# Reshaping a minibinder's interface with a B3-like DNA-binding domain

The target is a bacterial protein containing a type II restriction endonuclease NgoFVII C-terminal B3-like DNA-binding domain, possibly represented here by that domain alone.

Target sequence: MPKKGDYFIVSLTKSNLSWGTNRHTDSRDKIDGEAYISIPREKAVQFEIYNSNKGKEGIGYNEFNATSDDGLLKVTVKVAGSTKANDVYAKNLQTSGDLKKLGVWFNQINAAVGDRIEVHWISSTDIILTKI

Starting minibinder, 93 residues: MSPEERRAREAAELLEIARELARVLGAQGPPLTGGQAERMRRLLAELRRKATDPRIRQDVEFVEDALAARNSGDVDFLIDELVYLAEKKVAQQ

The predicted pose of the binder on its target:
């Protein structure tokens, strides 16, 4: 499980910024403005960031309380699940509840492809998002 | 061959290439070796050449971008989504 002081930095891709515009899914309709933050696989393994295949769900397991350092974003984020039952590691962070909040924040901070986002655990349940 | 049979064969071919991408990635996903990354780029180029569906073509571009950025989590996630899209295309035939 992630703990205070764990962090990673990831560069934004076109997919991260435009996820809702070009998505297809069997599970739900995508919403224009939906976005996500990728989790490096080595960090998911190192910090033990699990999806629901590990058998636990909720805050501190596959969900985290996210705030941005600029104060503009406050949202619960959830890691993506997997259809592969033996794949227990998180792949990305998506918003839970209000699916547009992350994309709205990216627009507010003028995020572009190649910009870097830091994801920093300040506790086992809480993360700070920072464009660096 | 009827147009329906051609479309079904084309969808199945795209799915096989997408599944091979997933096999190159392996059960646990990244990090990729240089050899794995090169094989994935060749498979992605084949998909880009053969696919006419713009959503498949965009997902191929997303995987290529993730590989170039060395974004291992994104490569893993996007290949899963590409396989789902290809499976859906086959099911629709």
């Amino acid at each position: 499980m992630p703990k205070k002081g764990d962090y990673f930095i990831v560069s934004l891709t076109k997919s991260n910024l435009s996820w809702g515009t070009n998505r297809h899914t069997d599970s739900r309709d995508k919403i224009d403005g939906e976005a996500y933050i990728s989790i490096p696989r080595e960090k998911a393994v190192q910090f033990e960031i699990y999806n629901s295949n590990k058998g636990k769900e909720g805050i501190g397991y596959n969900e985290f309380n996210a705030t941005s350092d600029d104060g503009l974003l406050k949202v619960t984020v959830k890691v993506a699940g997997s259809t592969k039952a033996n794949d227990v590691y998180a792949k990305n962070l998506q918003t839970s509840g209000d699916l547009k909040k992350l994309g709205v924040w990216f627009n507010q901070i003028n995020a572009a492809v190649g910009d870097r986002i830091e994801v920093h655990w300040i506790s086992s349940t809480d993360i700070i998002l920072t464009k660096i | 061959m009827s147009p329906e049979e051609r479309r079904a064969r084309e969808a199945a071919e795209l799915l096989e290439i997408a599944r091979e991408l997933a096999r190159v990635l392996g059960a646990q996903g990244p990090p990729l070796t240089g050899g794995q990354a090169e094989r994935m780029r060749r498979l992605l180029a084949e998909l880009r050449r053969k696919a006419t569906d713009p959503r498949i073509r965009q997902d191929v571009e997303f995987v290529e971008d993730a590989l170039a950025a060395r974004n291992s989590g994104d490569v893993d996630f996007l290949i899963d989504e590409l396989v789902y899209l290809a499976e859906k295309k086959v099911a629709q035939q």

At the center of the site, binder helix 4 sets Asp74 against target Thr13, Tyr36 and Ser38, and Phe77 against target Trp19, Tyr36, Lys91 and Asn92. Its Asp76 and Asp80 form salt bridges with a basic patch made of target Arg41, Lys84 and Lys91. Binder helix 3 runs past target Lys14, Ser15 and Asn22, while the binder loop carrying Gln28 and Pro30 meets target Arg41.

All structures and outcomes described here are computational predictions, not measurements. Each mutant is built on and compared with the baseline, the best design so far.

## Helices 3 and 4 across the site

The first mutant pairs D59S with F77I and ranks lower than the starting design. Binder Asp59 has no lasting partner, whereas Phe77 lies against the target's aromatic Trp19 and Tyr36. The mutant cannot be placed on the target reliably. A branched isoleucine may be a poor substitute for a flat ring, but the two replacements cannot be judged separately.

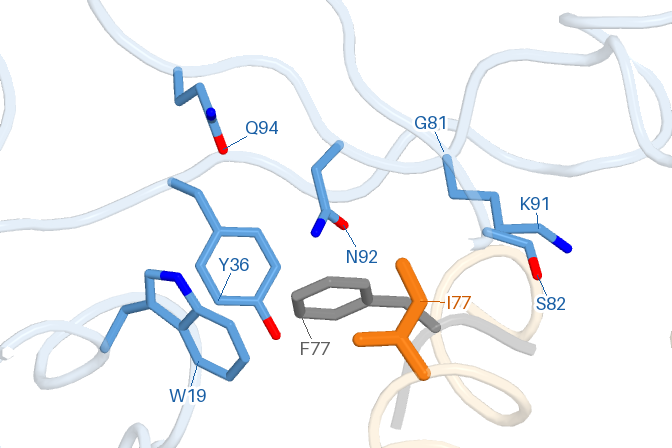
F77I near target Trp19, Tyr36, Lys91 and Asn92, with the old side chain in gray, the new one in orange and target residues in blue. In every panel, a dashed line is a polar contact in that particular model; some don't hold up in repeat predictions, and the text doesn't count them.

E61D with D65W is strongly disfavored by the calculation. On binder helix 3, Glu61 only grazes target Lys14 and Asp65 makes no consistent contact. The mutant's binding mode is uncertain, so contacts explain little. Shortening one acid and exchanging the other for a bulky ring may suit the nearby lysine poorly.

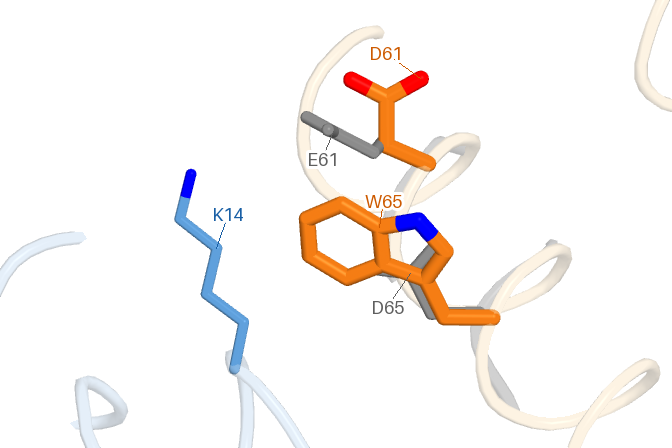
E61D and D65W beside target Lys14, with the mutant laid onto the earlier design's pose.

Q58K is expected to help, and it enters the baseline. Binder Gln58 hydrogen-bonds to target Asn22, while lysine rests against that residue without the bond. Further along helix 3, Glu61 gains a salt bridge to target Lys14, and binder Asp65 now contacts that lysine and bonds to its backbone. Binder Asp76 also loses its closeness to the like-charged target Asp87. The benefit may therefore come from how the helices settle.

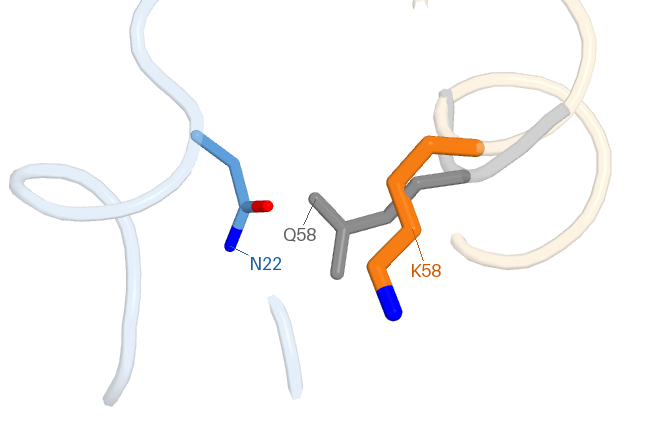
Q58K next to target Asn22.

Combining R55L and N71S gives a mutant that ranks far lower. In the baseline, binder Arg55 leans on target His24, and binder Asn71, in the loop before helix 4, touches target Thr13 and hydrogen-bonds to the backbone of target Ser11. No dependable arrangement emerges for the mutant. Serine may be too short for that bond, though losing the arginine could matter too.

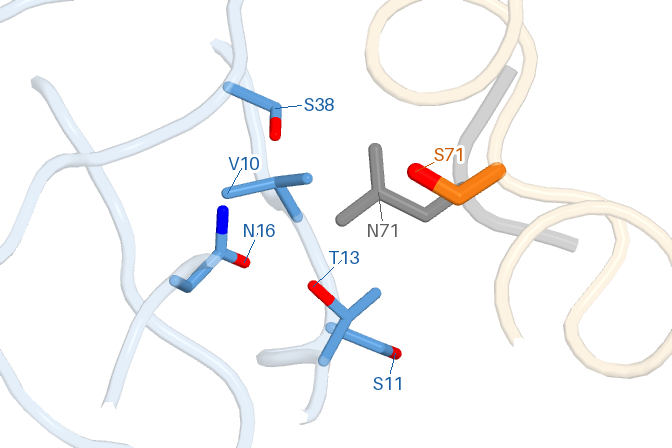
N71S among target Val10, Ser11, Thr13, Asn16 and Ser38.

The mutant carrying F77M and K88Y is expected to be a much weaker binder. It removes the ring that meets target Trp19, Tyr36 and Lys91, along with the charge that pairs with target Asp26, and its position on the target is unresolved. Both losses are plausible causes, since methionine lacks an aromatic face and tyrosine cannot replace a salt bridge.

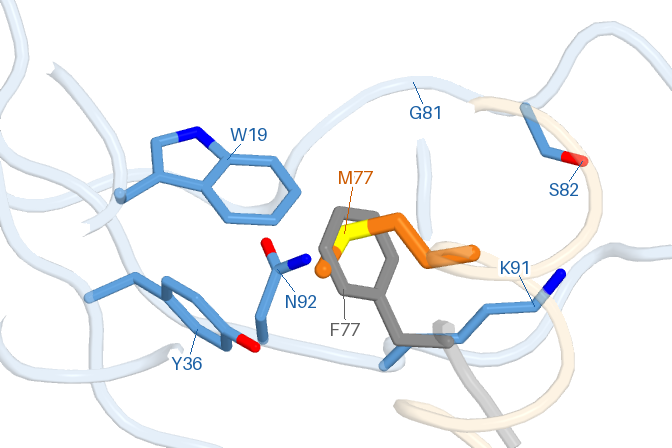
F77M with target Trp19, Tyr36, Lys91 and Asn92.

## The loop beside target Arg41

P30K ranks higher and is carried forward. Binder Pro30 has no persistent contact in this baseline, and lysine only brushes target Arg41 and Glu42. Nearby, however, binder Leu25 comes against target Arg41, the backbone of binder Gly26 bonds to that arginine, and binder Gln28 reaches target Tyr89. Removing proline's rigid ring may let the loop fit more closely, outweighing lost contacts with target Asn22 and Ser38.

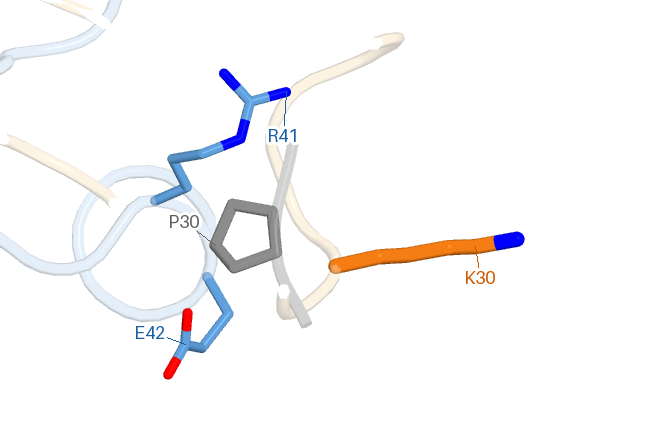
P30K near target Arg41 and Glu42.

Q28P leaves the ranking essentially unchanged and is not kept. Proline retains the glutamine's contacts with target Arg41 and Tyr89 and adds target Val45, but the backbone of binder Ala27 loses its bond to the arginine. Extra nonpolar contact and lost hydrogen bonding may roughly cancel.

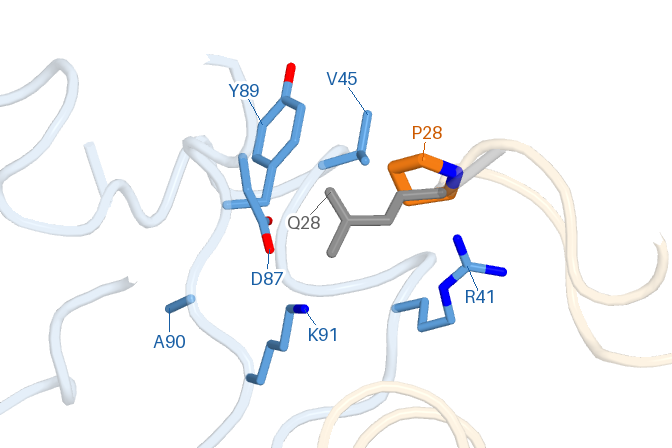
Q28P with target Arg41, Val45 and Tyr89.

The calculation disfavors L25R. Leu25, on binder helix 1, lies against target Arg41 and bonds to it through the backbone. The new arginine finds no stable partner, and binder Gly26 and Ala27 lose their backbone bonds to target Arg41 as well. Repulsion between the two positive side chains is a reasonable explanation.

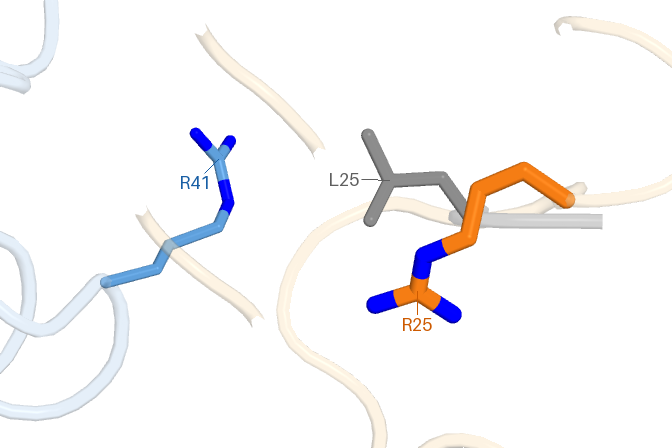
L25R beside target Arg41.

## Helix 4 and its neighbors on helix 3

R55N together with D74H is expected to hurt badly. Binder Arg55 forms a salt bridge with target Asp26 in this baseline, and asparagine puts nothing in its place. Binder His74 keeps the aspartate's contact with target Thr13 and Tyr36, but its hydrogen bonds go to target Ser15, Tyr36 and Ser38, dropping the one to the threonine. Added contacts need not mean a better design: the lost salt bridge, histidine's bulk or both may cost more.

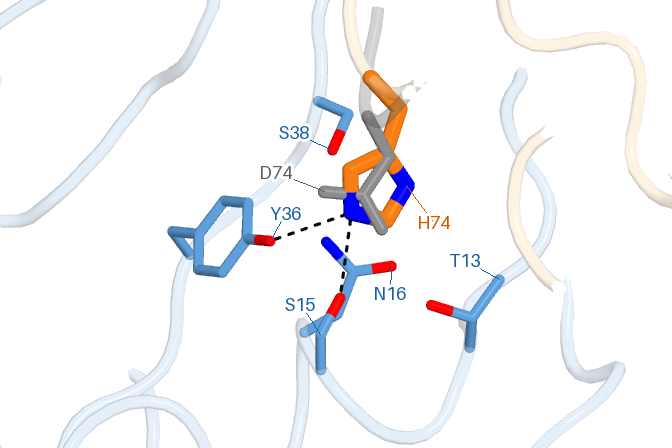
D74H among target Thr13, Ser15, Tyr36 and Ser38.

D59L with S72D is favored by the calculation, and both join the baseline. Binder position 59 trades a salt bridge with target Arg23, present at this stage, for a glancing contact with target Trp19. Binder Asp72, like the serine, touches target Arg41 and bonds to its backbone. In the binder loop, Gln28 leaves target Tyr89 for target Lys91 and the backbone of target Ala90, while binder Gly29 gains a backbone-to-backbone bond with the arginine. An acid may suit this basic neighborhood, but neither replacement can take the credit alone.

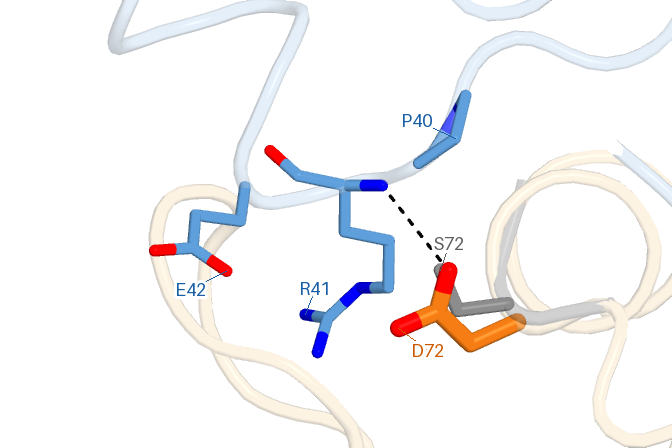
S72D beside target Pro40, Arg41 and Glu42.

With F77Y, the design ranks about level, so phenylalanine stays. Tyrosine sits against the same target residues, Trp19 and Tyr36, and its hydroxyl gains no hydrogen bond. This fits the idea that the ring is what matters here.

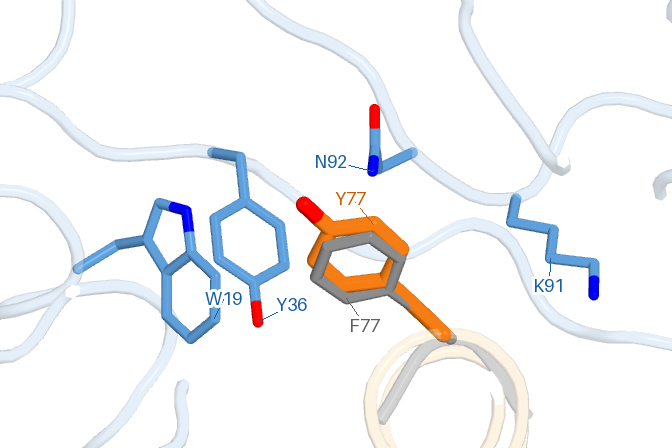
F77Y with target Trp19, Tyr36, Lys91 and Asn92.

D72E is expected to give a weaker binder. Glutamate still touches target Arg41 but loses the bond to its backbone and brings its charge close to target Glu42. The charge is the same as before, so the extra length is the likely problem.

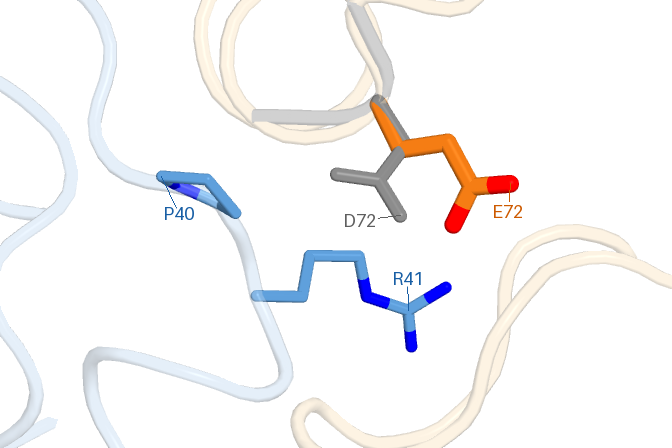
D72E next to target Pro40 and Arg41.

A66V plus E81Y ranks far below the baseline. Binder Ala66 only skims target Thr13, while binder Glu81 lies along target Trp19 and hydrogen-bonds to target His24. The mutant yields no trustworthy placement. Losing that bond or crowding either position with a larger side chain could be responsible.

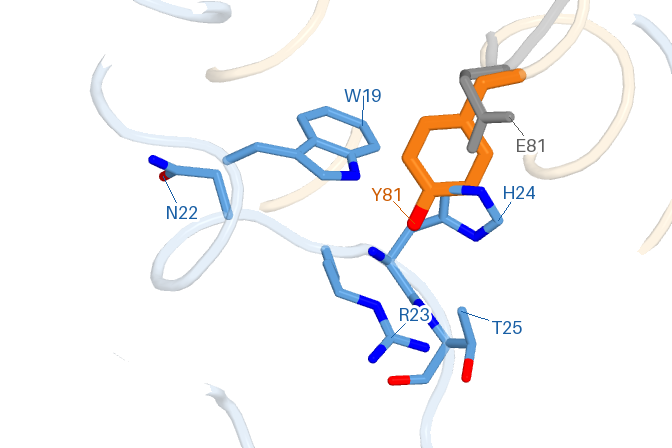
E81Y near target Trp19, Asn22 and His24, with the mutant laid onto the earlier design's pose.

## The flanks: helix 3 and the loop

K30D and K58M together are disfavored. The backbone of binder Lys30 bonds to target Arg41 in this baseline. With aspartate only a faint contact remains, and binder Gly29 loses its bond too. Position 58 of the binder hardly reaches target Asn22 with either side chain. The contacts point toward the loop, where an acid may be unwelcome near target Glu42, but K30D is not tested alone.

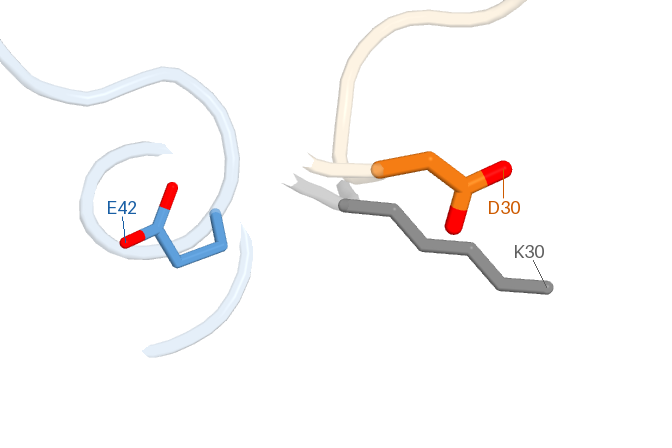
K30D near target Glu42.

K58Y with A69Y makes little difference, and neither is adopted. Binder Tyr58 meets target His24 and binder Tyr69 meets target Val113 and Gly114, where the old side chains made only marginal contacts with the target. Binder Gln28 meanwhile loses target Lys91. Covering more surface at the edges apparently brings no net gain.

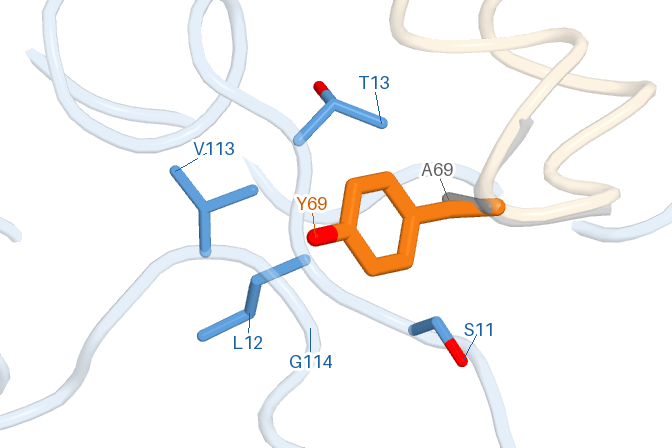
A69Y with target Ser11, Thr13, Val113 and Gly114.

F62Y is neither favored nor disfavored, leaving the baseline as it is. Both rings lie across target Lys14, Ser15 and Asn22, and tyrosine adds a hydrogen bond to target Ser18. That bond may merely replace one the hydroxyl would make with water.

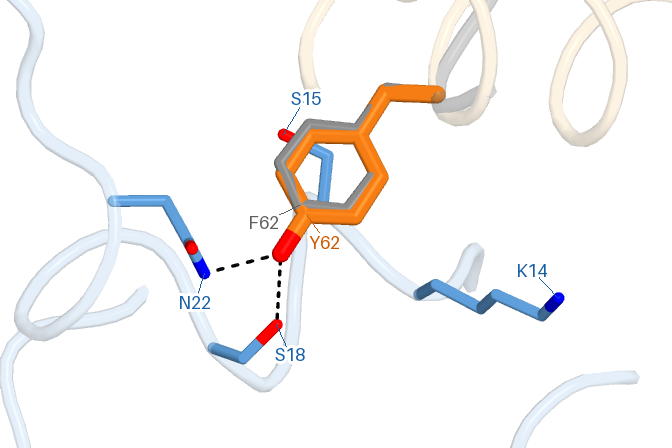
F62Y against target Lys14, Ser15, Ser18 and Asn22.

## Where helix 4 and the loop surround target Arg41

G73S ranks much lower. Binder Gly73 sits lightly against the target stretch from Ser38 to Arg41. Serine bonds to the backbone of target Ile39 and touches target Pro40, but binder Gln28 loses its hold on target Ala90 and Lys91, and binder Gly29 its bond to the arginine. Even a small side chain here may act as a wedge.

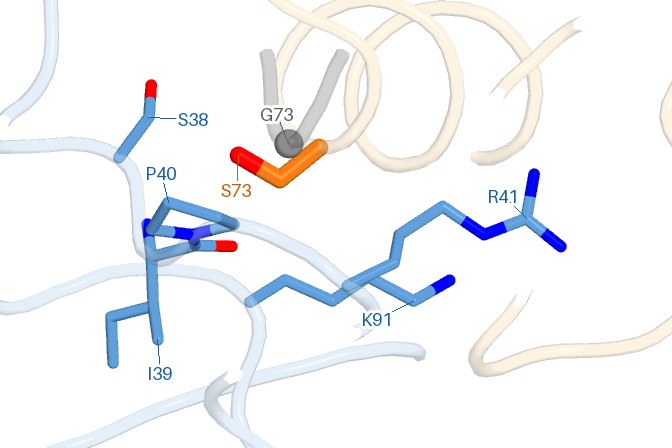
G73S among target Ser38, Ile39, Pro40, Arg41 and Lys91.

D72A is expected to weaken binding greatly. Alanine makes no sustained contact where aspartate bonded to the backbone of target Arg41, and binder Leu25 and Gly26 also lose their bonds to that residue. Serine and aspartate both make the bond from position 72, whereas glutamate and alanine do not, suggesting that a short polar side chain is needed.

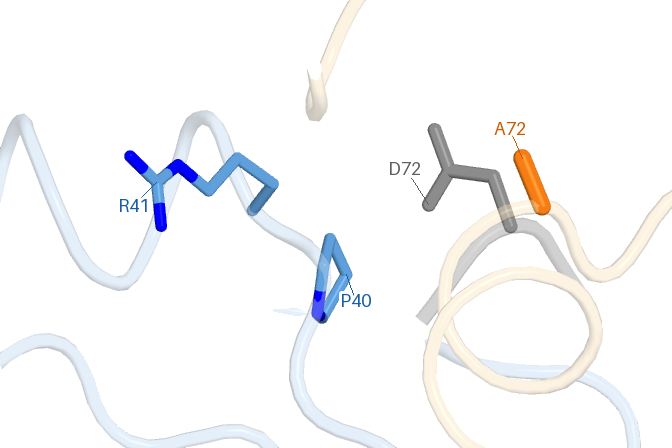
D72A beside target Pro40 and Arg41.

L32N is heavily disfavored by the calculation. Binder Leu32 scarcely reaches target Arg41 and asparagine has no regular partner, so direct contacts do not account for so large an effect. Binder Leu25 and Gly26 again let go of the arginine, hinting that the nonpolar side chain at position 32 supports the loop's shape.

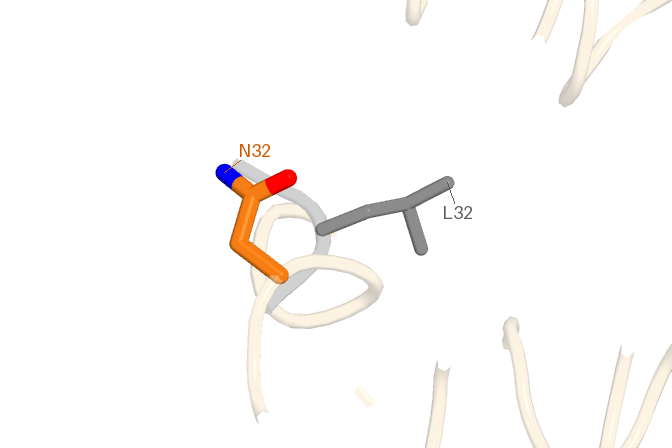
L32N with the old binder laid onto the new pose and no target residue close enough to draw.

## The interface as a whole

The best design carries P30K, Q58K, D59L and S72D. It ranks far higher than the starting design, and its interface is predicted with confidence.

Final sequence: MSPEERRAREAAELLEIARELARVLGAQGKPLTGGQAERMRRLLAELRRKATDPRIRKLVEFVEDALAARNDGDVDFLIDELVYLAEKKVAQQ

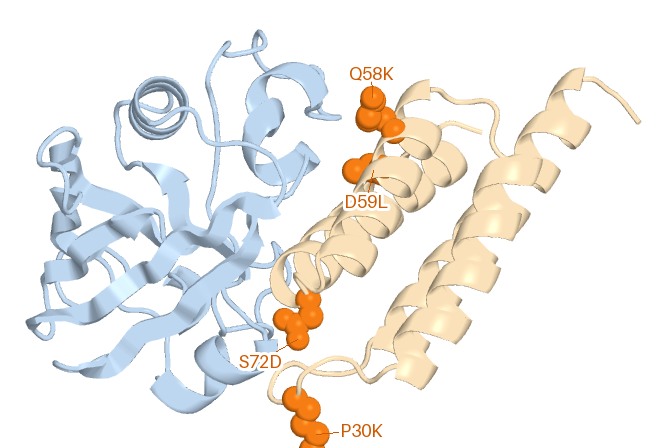
The final complex, with the target in pale blue, the binder in pale orange and side chains that differ from the start as orange spheres.

The predictions favor a binder that surrounds target Arg41, using backbone hydrogen bonds from binder residues 25 to 30 and a salt bridge from binder Asp76. That arrangement does best with leucine at binder positions 25 and 32, lysine at 30, a short hydrogen-bonding side chain such as aspartate at 72, and glycine at 73.

On helix 4, the favored designs keep Asp74 for target Thr13, Tyr36 and Ser38, an aromatic ring at 77 for target Trp19 and Tyr36, acids at 76 and 80 for target Lys91, and glutamate at 81 for target His24. On helix 3, they combine lysine at 58, an aromatic ring at 62, and acids at 61 and 65 facing target Lys14. Between the helices, binder Asn71 holds the backbone of target Ser11. Several of these preferences rest only on modelled contacts or paired replacements, so they are less certain.

The calculation argues against arginine at binder position 25, a longer acid or an alanine at 72, added bulk at 73 and a polar residue at 32. Extra contacts at the rim are expected to bring little, and a new hydrogen bond is a poor trade if it draws the loop away from the target.